# A nanobody against a Clr5 domain-containing protein

The starting design is a 126-residue nanobody that meets its target, a Clr5 domain-containing protein from Xylariales, mainly through its CDR2 and CDR3 loops. All structures and binding outcomes here are computed, not measured.

Target: MGKKSKKKDRKEGKGNEGQPSQSAKASPAIVRDWEEYFRVGDMQDWQRLMDDLGFDERFNSKTQCRKALKKVWVNIHDFLAAVKVGERPYRFRSEFELAEYTRSTHKIYPRKRLKKGSPLCSLLANILS

Starting design: EVQLQASGGGLVQAGGSLRLSCAASGRTSDIYAIAWFRQAPGKEREFVTAIRWRSGYASYTDSVKGRFTISRDNAKNTVYLEMNSLKPEDTAVYYCATALRRRKLRYPDPSGYDYWGQGTQVTVSS

Predicted structure:
Amino acid sequence: MGKKSKKKDRKEGKGNEGQPSQSAKASPAIVRDWEEYFRVGDMQDWQRLMDDLGFDERFNSKTQCRKALKKVWVNIHDFLAAVKVGERPYRFRSEFELAEYTRSTHKIYPRKRLKKGSPLCSLLANILS
Amino acid sequence: EVQLQASGGGLVQAGGSLRLSCAASGRTSDIYAIAWFRQAPGKEREFVTAIRWRSGYASYTDSVKGRFTISRDNAKNTVYLEMNSLKPEDTAVYYCATALRRRKLRYPDPSGYDYWGQGTQVTVSS
Repeated sequence: MGKKSKKKDRKEGKGNEGQPSQSAKASPAIVRDWEEYFRVGDMQDWQRLMDDLGFDERFNSKTQCRKALKKVWVNIHDFLAAVKVGERPYRFRSEFELAEYTRSTHKIYPRKRLKKGSPLCSLLANILS
Repeated sequence: EVQLQASGGGLVQAGGSLRLSCAASGRTSDIYAIAWFRQAPGKEREFVTAIRWRSGYASYTDSVKGRFTISRDNAKNTVYLEMNSLKPEDTAVYYCATALRRRKLRYPDPSGYDYWGQGTQVTVSS
């Protein structure tokens, strides 16, 4: 279920290998891609995020969304790649599997770029603690 | 059931613009997404762009991003594709299609779409 090789073939190294350290410092593509995806982060943006993650129910508040996100394990790079083509994002079975995958593939979202209240706060908090 | 009517095709010179329309009728409340596909002579039908019915969130294939814009007019149940900076490579029959369910849908996969409009020809001359 945690498939590293398929996702590495397309993205590995092009932003991460010979110069991967610079990605974490400069406005990395992943940060711009997330901001383009999530927009201003109003409730409609949260509804779309939950829909893309495979939730069928309608959420009534951002707090409800954040609560549901506590058991969601996705790599942000792979999530955005899937959504771009209307594909279902892969959800890992556990925080451990996600952490192993993220570390081994180097598909990291820089924590210094997190905005308060962002769903990434919930999604990323489950990876390295 | 949903019916789709695509229109707005034509002949245009390279660098020009066209606007396609896809009018939806019938049980439009069931629509999850509307997409545009195109098929050039001798080629497979390929994904161009899609828009989510409720949110208006748009996705584009790389070759048209920045040149094409998909939008929705809620009052008219119509989706528009504004095509700018057209190239001869954009020459194709353009089809709109609707997906009623997220679970079957991968945008590039035509089998995930439940209803298809008839095509409209776009020809871009050099």

Numbering is sequential along each chain, rather than by an antibody scheme. Binder Tyr32, Arg52 and Arg102 converge on the target's helical Asp51, while binder residues 106–108 lie along target Val85, Gly86 and Glu87. From the framework, Asp62 and Lys65 form salt bridges with target Lys84 and Glu36, respectively.

Each trial alters the current lead, the best binder so far, and is compared with it.

## Trial 1: tyrosine 107 to isoleucine

In CDR3, Tyr107 rests against target Val85 and Gly86, with a backbone-to-backbone hydrogen bond to Val85. Could isoleucine cost the binder some grip?

Prediction: Yes, the grip loosens greatly, and no reliable pose emerges. A branched side chain probably cannot replace the ring's broad surface.

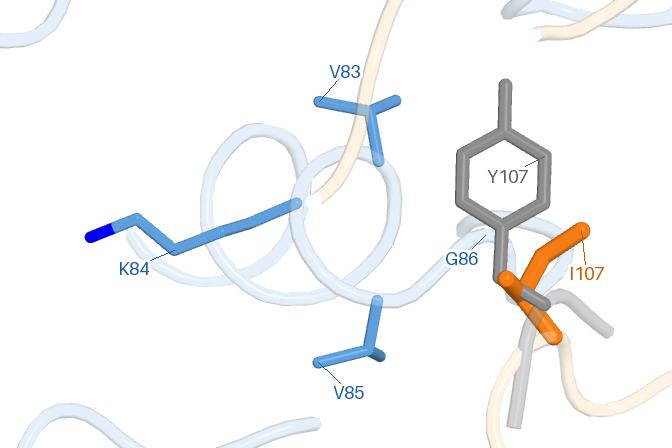
Tyrosine 107 to isoleucine beside target Val83 to Gly86, with the old side chain gray, the new orange and target residues blue. Each close-up shows one of several predicted models, with close polar atoms joined by dashes; the text goes by what most predictions agree on, which may be fewer bonds.

## Trial 2: serine 55 to threonine

CDR2's Ser55 grazes target Arg39, Gln44 and Arg48. How would threonine change engagement?

Prediction: Engagement weakens. Thr55 leans on Arg48, and binder Ser59 gains a hydrogen bond to target Lys84's backbone. However, Tyr32 loses its hydrogen bond to target Asp51, and Arg102 its packing there. The added methyl may shift the binder.

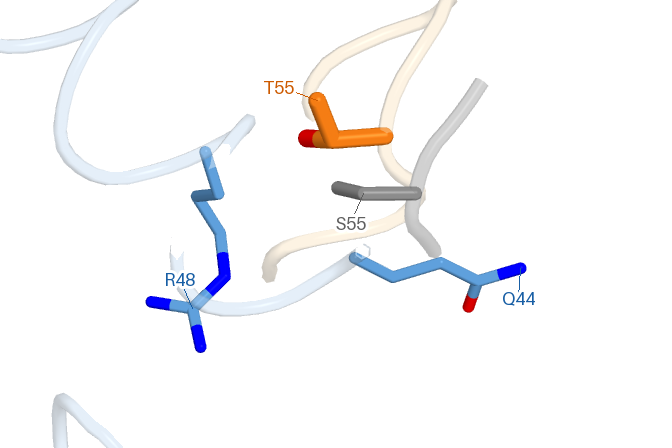
Serine 55 to threonine near target Gln44 and Arg48.

## Trial 3: arginine 54 to serine, leucine 105 to isoleucine

CDR2's Arg54 sits near the like-charged target Arg58; CDR3's Leu105 brushes target Gly86 and Glu87. Do these substitutions sacrifice binding strength?

Prediction: Yes, strength falls. Ser54 makes no lasting contact, Ile105 still only brushes the target, and the Ser59 bond appears again. The contacts do not explain the loss.

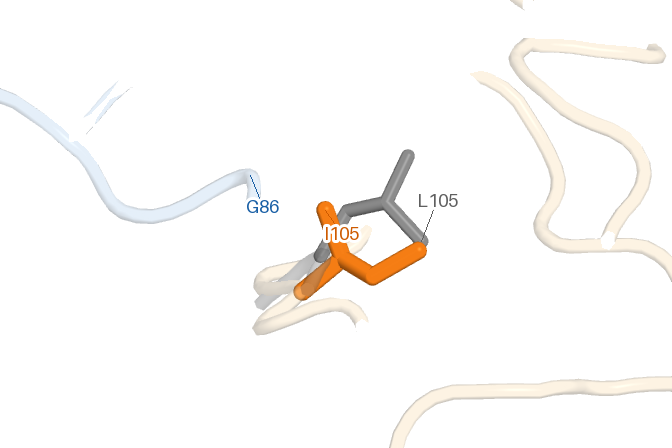
Leucine 105 to isoleucine near target Gly86.

## Trial 4: tyrosine 107 to phenylalanine, proline 108 to asparagine

Both binder residues lie against target Val85. What is the net effect of this pair?

Prediction: A large loss in binding, with no dependable pose. The missing hydroxyl, the loss of proline's rigidity, or both could be responsible.

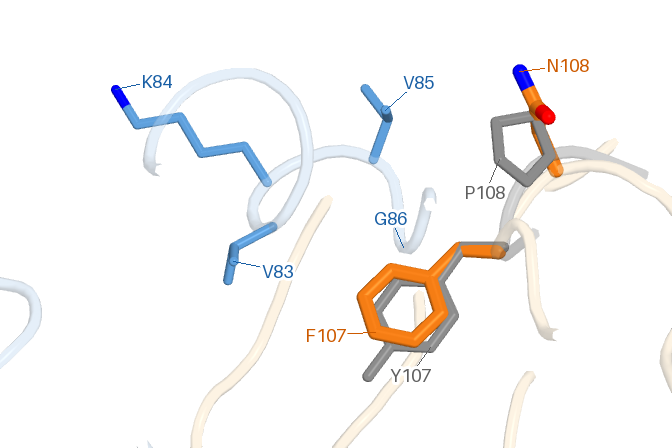
Tyrosine 107 to phenylalanine and proline 108 to asparagine beside target Val83 to Gly86.

## Trial 5: arginine 102 to tyrosine

CDR3's Arg102 holds target Asp51 by a salt bridge, packing and a hydrogen bond to its backbone, but lies near positive target Arg88. Could tyrosine loosen the grip?

Prediction: Yes, severely, leaving the pose uncertain. A neutral ring cannot form the salt bridge, which probably matters more than any repulsion relieved.

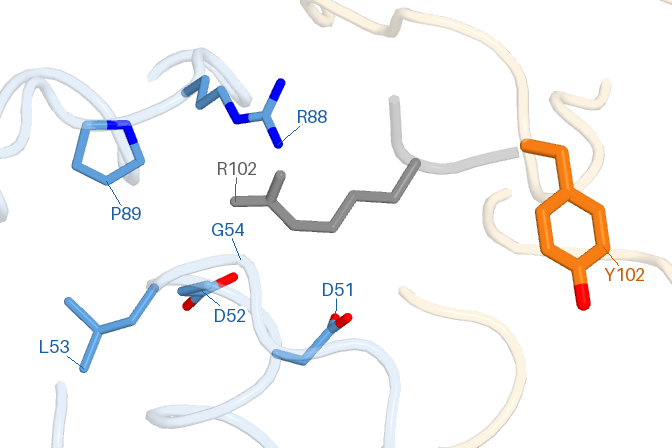
Arginine 102 to tyrosine, overlaid on the earlier pose, near target Asp51, Asp52 and Arg88.

## Trial 6: tyrosine 57 to tryptophan, arginine 102 to lysine

CDR2's Tyr57 lies against target Tyr37, Arg39 and Arg48, while Arg102 holds target Asp51. How would these substitutions change engagement?

Prediction: Engagement strengthens, and this becomes the current lead. Trp57 contacts target Tyr37, Arg48 and Val83. Lys102 keeps the Asp51 interactions without crowding Arg88. Binder Ser59 bonds to target Lys84's backbone, and Tyr107 now touches that residue too. The larger ring and reduced repulsion may each help, but neither is tested alone.

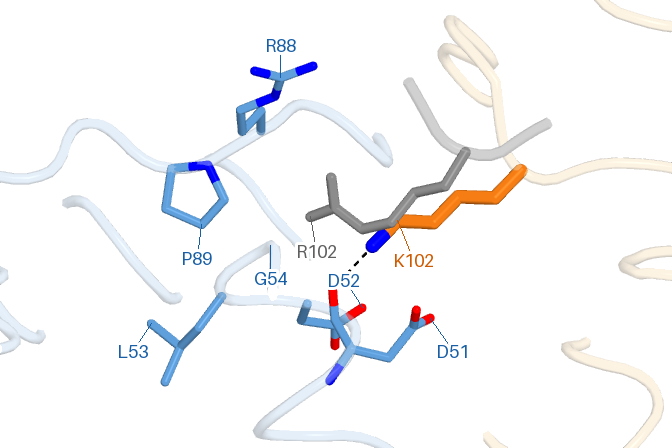
Arginine 102 to lysine near target Asp51, Asp52 and Arg88.

## Trial 7: tyrosine 107 to phenylalanine, proline 108 to tyrosine

Tyr107 now spans target Lys84 to Gly86, and Pro108 touches Val85. Does this pair sacrifice strength?

Prediction: Yes, heavily, and no credible pose remains. The loop may need proline's shape, although phenylalanine could also contribute.

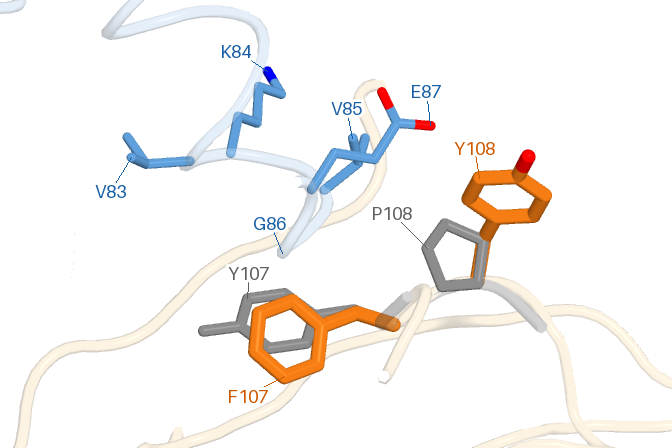
Tyrosine 107 to phenylalanine and proline 108 to tyrosine, overlaid on the earlier pose, along target Val83 to Glu87.

## Trial 8: arginine 52 to glycine, serine 55 to asparagine

In CDR2, Arg52 forms salt bridges with target Asp51 and Asp52, and Ser55 has a backbone hydrogen bond with target Arg39. What is the net effect?

Prediction: A large loss, without a trustworthy pose. Removing the charge facing both aspartates is a plausible cause, though asparagine's share is unknown.

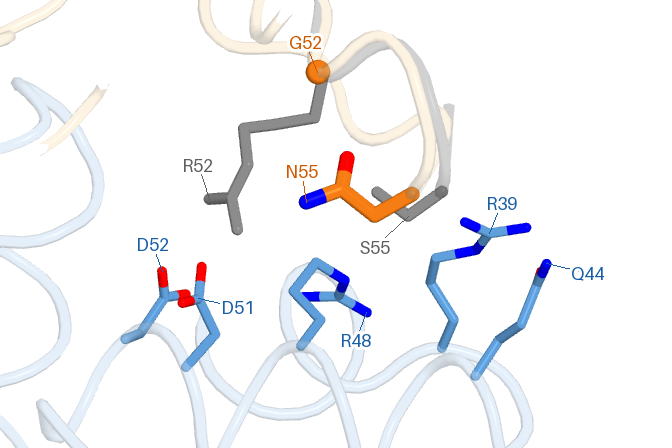
Arginine 52 to glycine and serine 55 to asparagine, overlaid on the earlier pose, near target Arg39, Arg48, Asp51 and Asp52.

## Trial 9: serine 55 to glycine, arginine 106 to asparagine

Ser55 bonds to target Arg39, while CDR3's Arg106 lies against target Glu87 in a salt bridge. Could these substitutions cost some grip?

Prediction: Yes, a great deal, and the pose is unresolved. Asparagine lacks arginine's reach and charge, and glycine may also loosen CDR2.

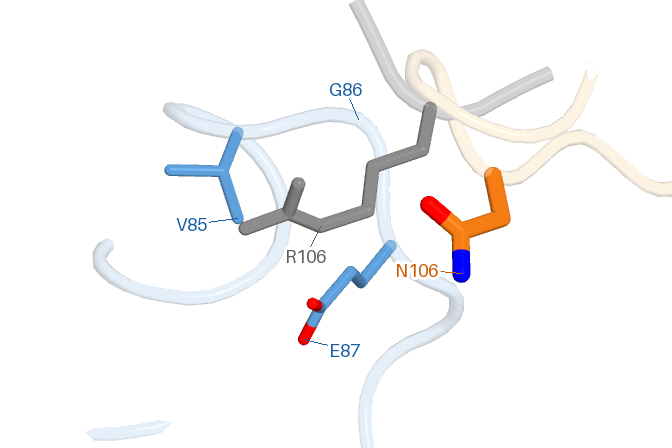
Arginine 106 to asparagine near target Val85, Gly86 and Glu87.

## Trial 10: serine 59 to alanine

CDR2's Ser59 hydrogen-bonds to the backbone of target Lys84. How would alanine change engagement?

Prediction: Engagement weakens. Ala59 only grazes Lys84, Tyr107 loses its contact there, and binder Lys65 loses its bridge to target Glu36. The hydroxyl seems to help seat this side of the interface.

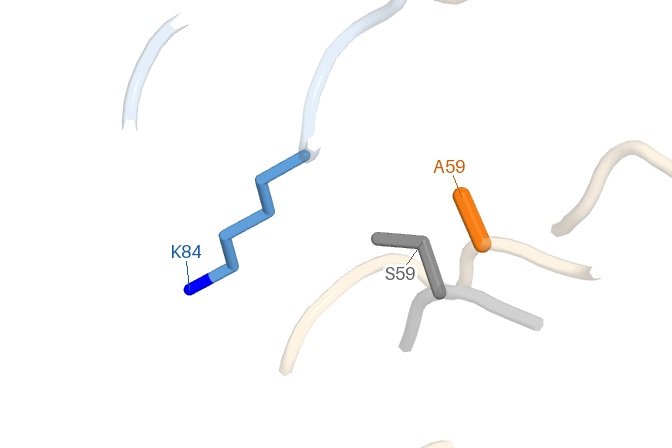
Serine 59 to alanine beside target Lys84.

## Trial 11: lysine 102 to tyrosine

Lys102 engages both the side chain and backbone of target Asp51. Does tyrosine sacrifice strength here?

Prediction: Yes, drastically, with no convincing pose. Echoing trial 5, this suggests the position needs a flexible, positive side chain.

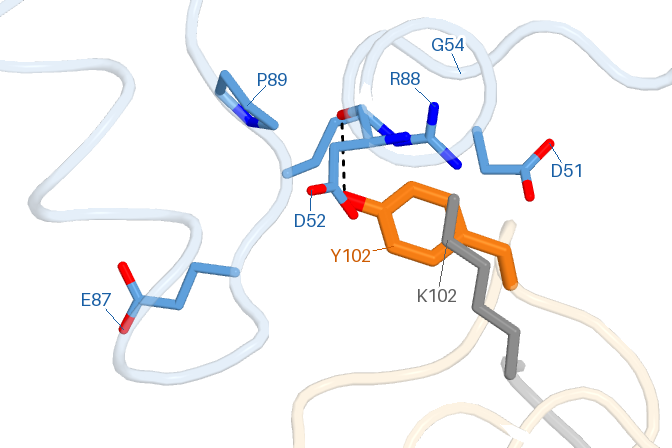
Lysine 102 to tyrosine near target Asp51, Asp52 and Arg88.

## Trial 12: glycine 56 to lysine, lysine 104 to glycine

CDR2's Gly56 skims target Arg39; CDR3's Lys104 has no persistent contact. What is the net effect of swapping them?

Prediction: A gain in binding, making this the current lead. Lys56 lies against Arg39 despite their like charges, and Gly104 makes no steady contact. Ser55 gains a hydrogen bond to target Arg48, which Arg52 also approaches, while Tyr107 leaves target Lys84. Added CDR2 contact may outweigh the repulsion, or glycine may relax CDR3.

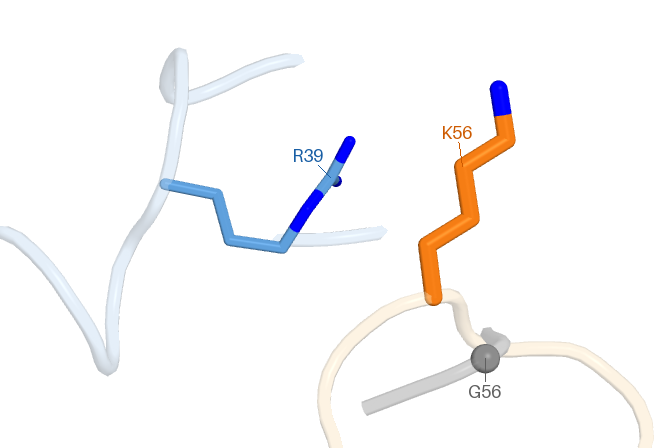
Glycine 56 to lysine beside target Arg39.

## Trial 13: proline 108 to serine

Pro108 sits against target Val85. Could serine loosen the grip?

Prediction: Yes, greatly. Ser108 scarcely reaches Val85, and binder Asp62 loses its bridge to target Lys84. Arg52's like-charge approach to target Arg48 also disappears. Proline probably supplies both a nonpolar contact and loop rigidity.

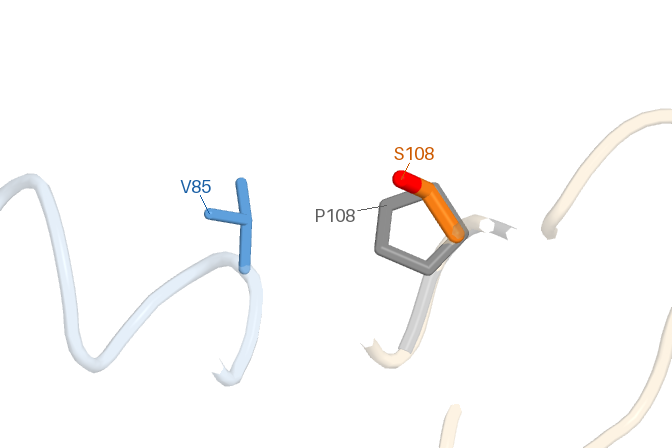
Proline 108 to serine beside target Val85.

## Trial 14: arginine 54 to leucine, arginine 106 to tryptophan

Arg54 now just brushes target Gln44, while Arg106 pairs with target Glu87. How would these substitutions change engagement?

Prediction: Engagement weakens sharply, and no reliable pose is found. Bulk may be no substitute for charge opposite Glu87, though leucine could share the blame.

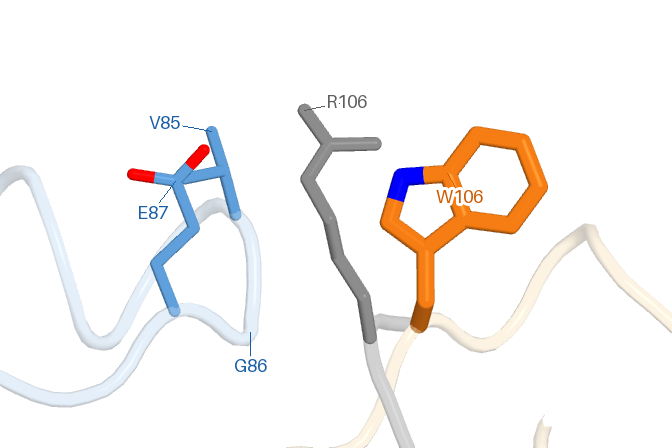
Arginine 106 to tryptophan near target Val85, Gly86 and Glu87.

## Trial 15: isoleucine 34 to methionine

CDR1's Ile34 makes no steady contact with the target. Does methionine sacrifice strength?

Prediction: No, strength improves, and this becomes the current lead. Met34 also stays clear, but Trp57 trades target Val83 for Lys84, Tyr107 regains Lys84, and Arg52's like-charge approach to target Arg48 eases. The effect appears indirect, perhaps through repacking beneath the loops.

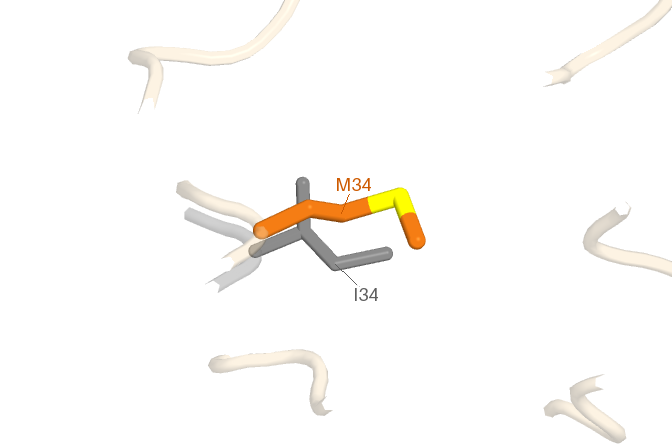
Isoleucine 34 to methionine, with no target residue near enough to draw.

## Trial 16: tryptophan 57 to valine, tyrosine 107 to methionine

Trp57 covers target Tyr37, Arg48 and Lys84, and Tyr107 covers target Lys84 to Gly86. What is the net effect?

Prediction: A large loss, with the pose in doubt. Removing both rings probably strips away too much packing surface.

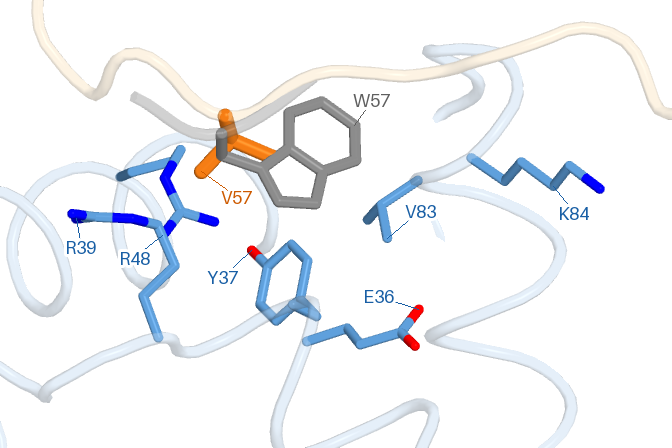
Tryptophan 57 to valine, overlaid on the earlier pose, near target Tyr37, Arg48 and Lys84.

## Trial 17: arginine 52 to lysine, tyrosine 107 to serine

Arg52 rests on target Arg48 and bridges Asp51 and Asp52; Tyr107 lies along target Lys84 to Gly86. Could this pair cost some grip?

Prediction: Yes, the grip loosens markedly, leaving no dependable pose. Losing the ring could suffice, so whether lysine can serve at 52 remains open.

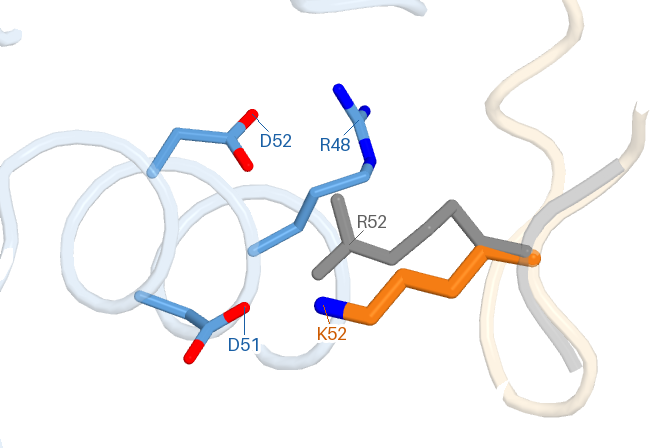
Arginine 52 to lysine, overlaid on the earlier pose, near target Arg48, Asp51 and Asp52.

## Trial 18: arginine 106 to threonine, tyrosine 107 to lysine

These binder neighbors together cover target Lys84 to Glu87. How would the substitutions change engagement?

Prediction: Engagement weakens greatly, without a credible pose. Moving the positive charge along one position probably fails to replace either the salt bridge or the ring.

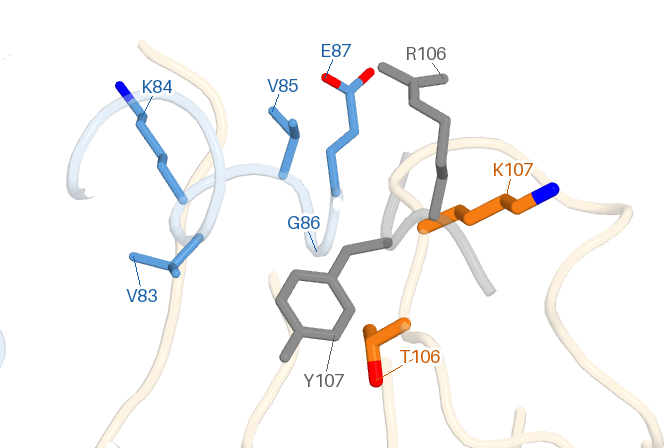
Arginine 106 to threonine and tyrosine 107 to lysine, overlaid on the earlier pose, along target Val83 to Glu87.

## The final design

The best design comes from trial 15 and carries Met34, Lys56, Trp57, Lys102 and Gly104. It is predicted to bind far better than the start, with a confidently modelled interface.

Final design: EVQLQASGGGLVQAGGSLRLSCAASGRTSDIYAMAWFRQAPGKEREFVTAIRWRSKWASYTDSVKGRFTISRDNAKNTVYLEMNSLKPEDTAVYYCATALRKRGLRYPDPSGYDYWGQGTQVTVSS

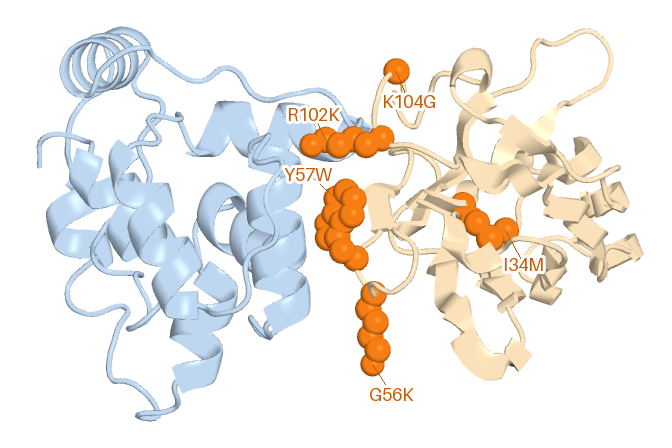
The final complex, with the target pale blue, the binder pale orange and the changed side chains as orange spheres.

## What this target wants

The predictions favor positive side chains facing the target's acids: lysine or arginine at binder position 102 for Asp51, Arg52 for Asp51 and Asp52, and Arg106 for Glu87. The last two are only ever changed alongside other residues, so their evidence is less direct.

They also favor binder Tyr107 and Pro108 against target Val85, a large aromatic at 57 over target Tyr37 and Arg48, and serines at 55 and 59 for hydrogen bonding. Met34 appears to help from outside the interface.

Avoid tyrosine at 102, threonine at 55 and alanine at 59. Above all, preserve binder residues 106–108, since every variant that alters them is predicted to bind far worse.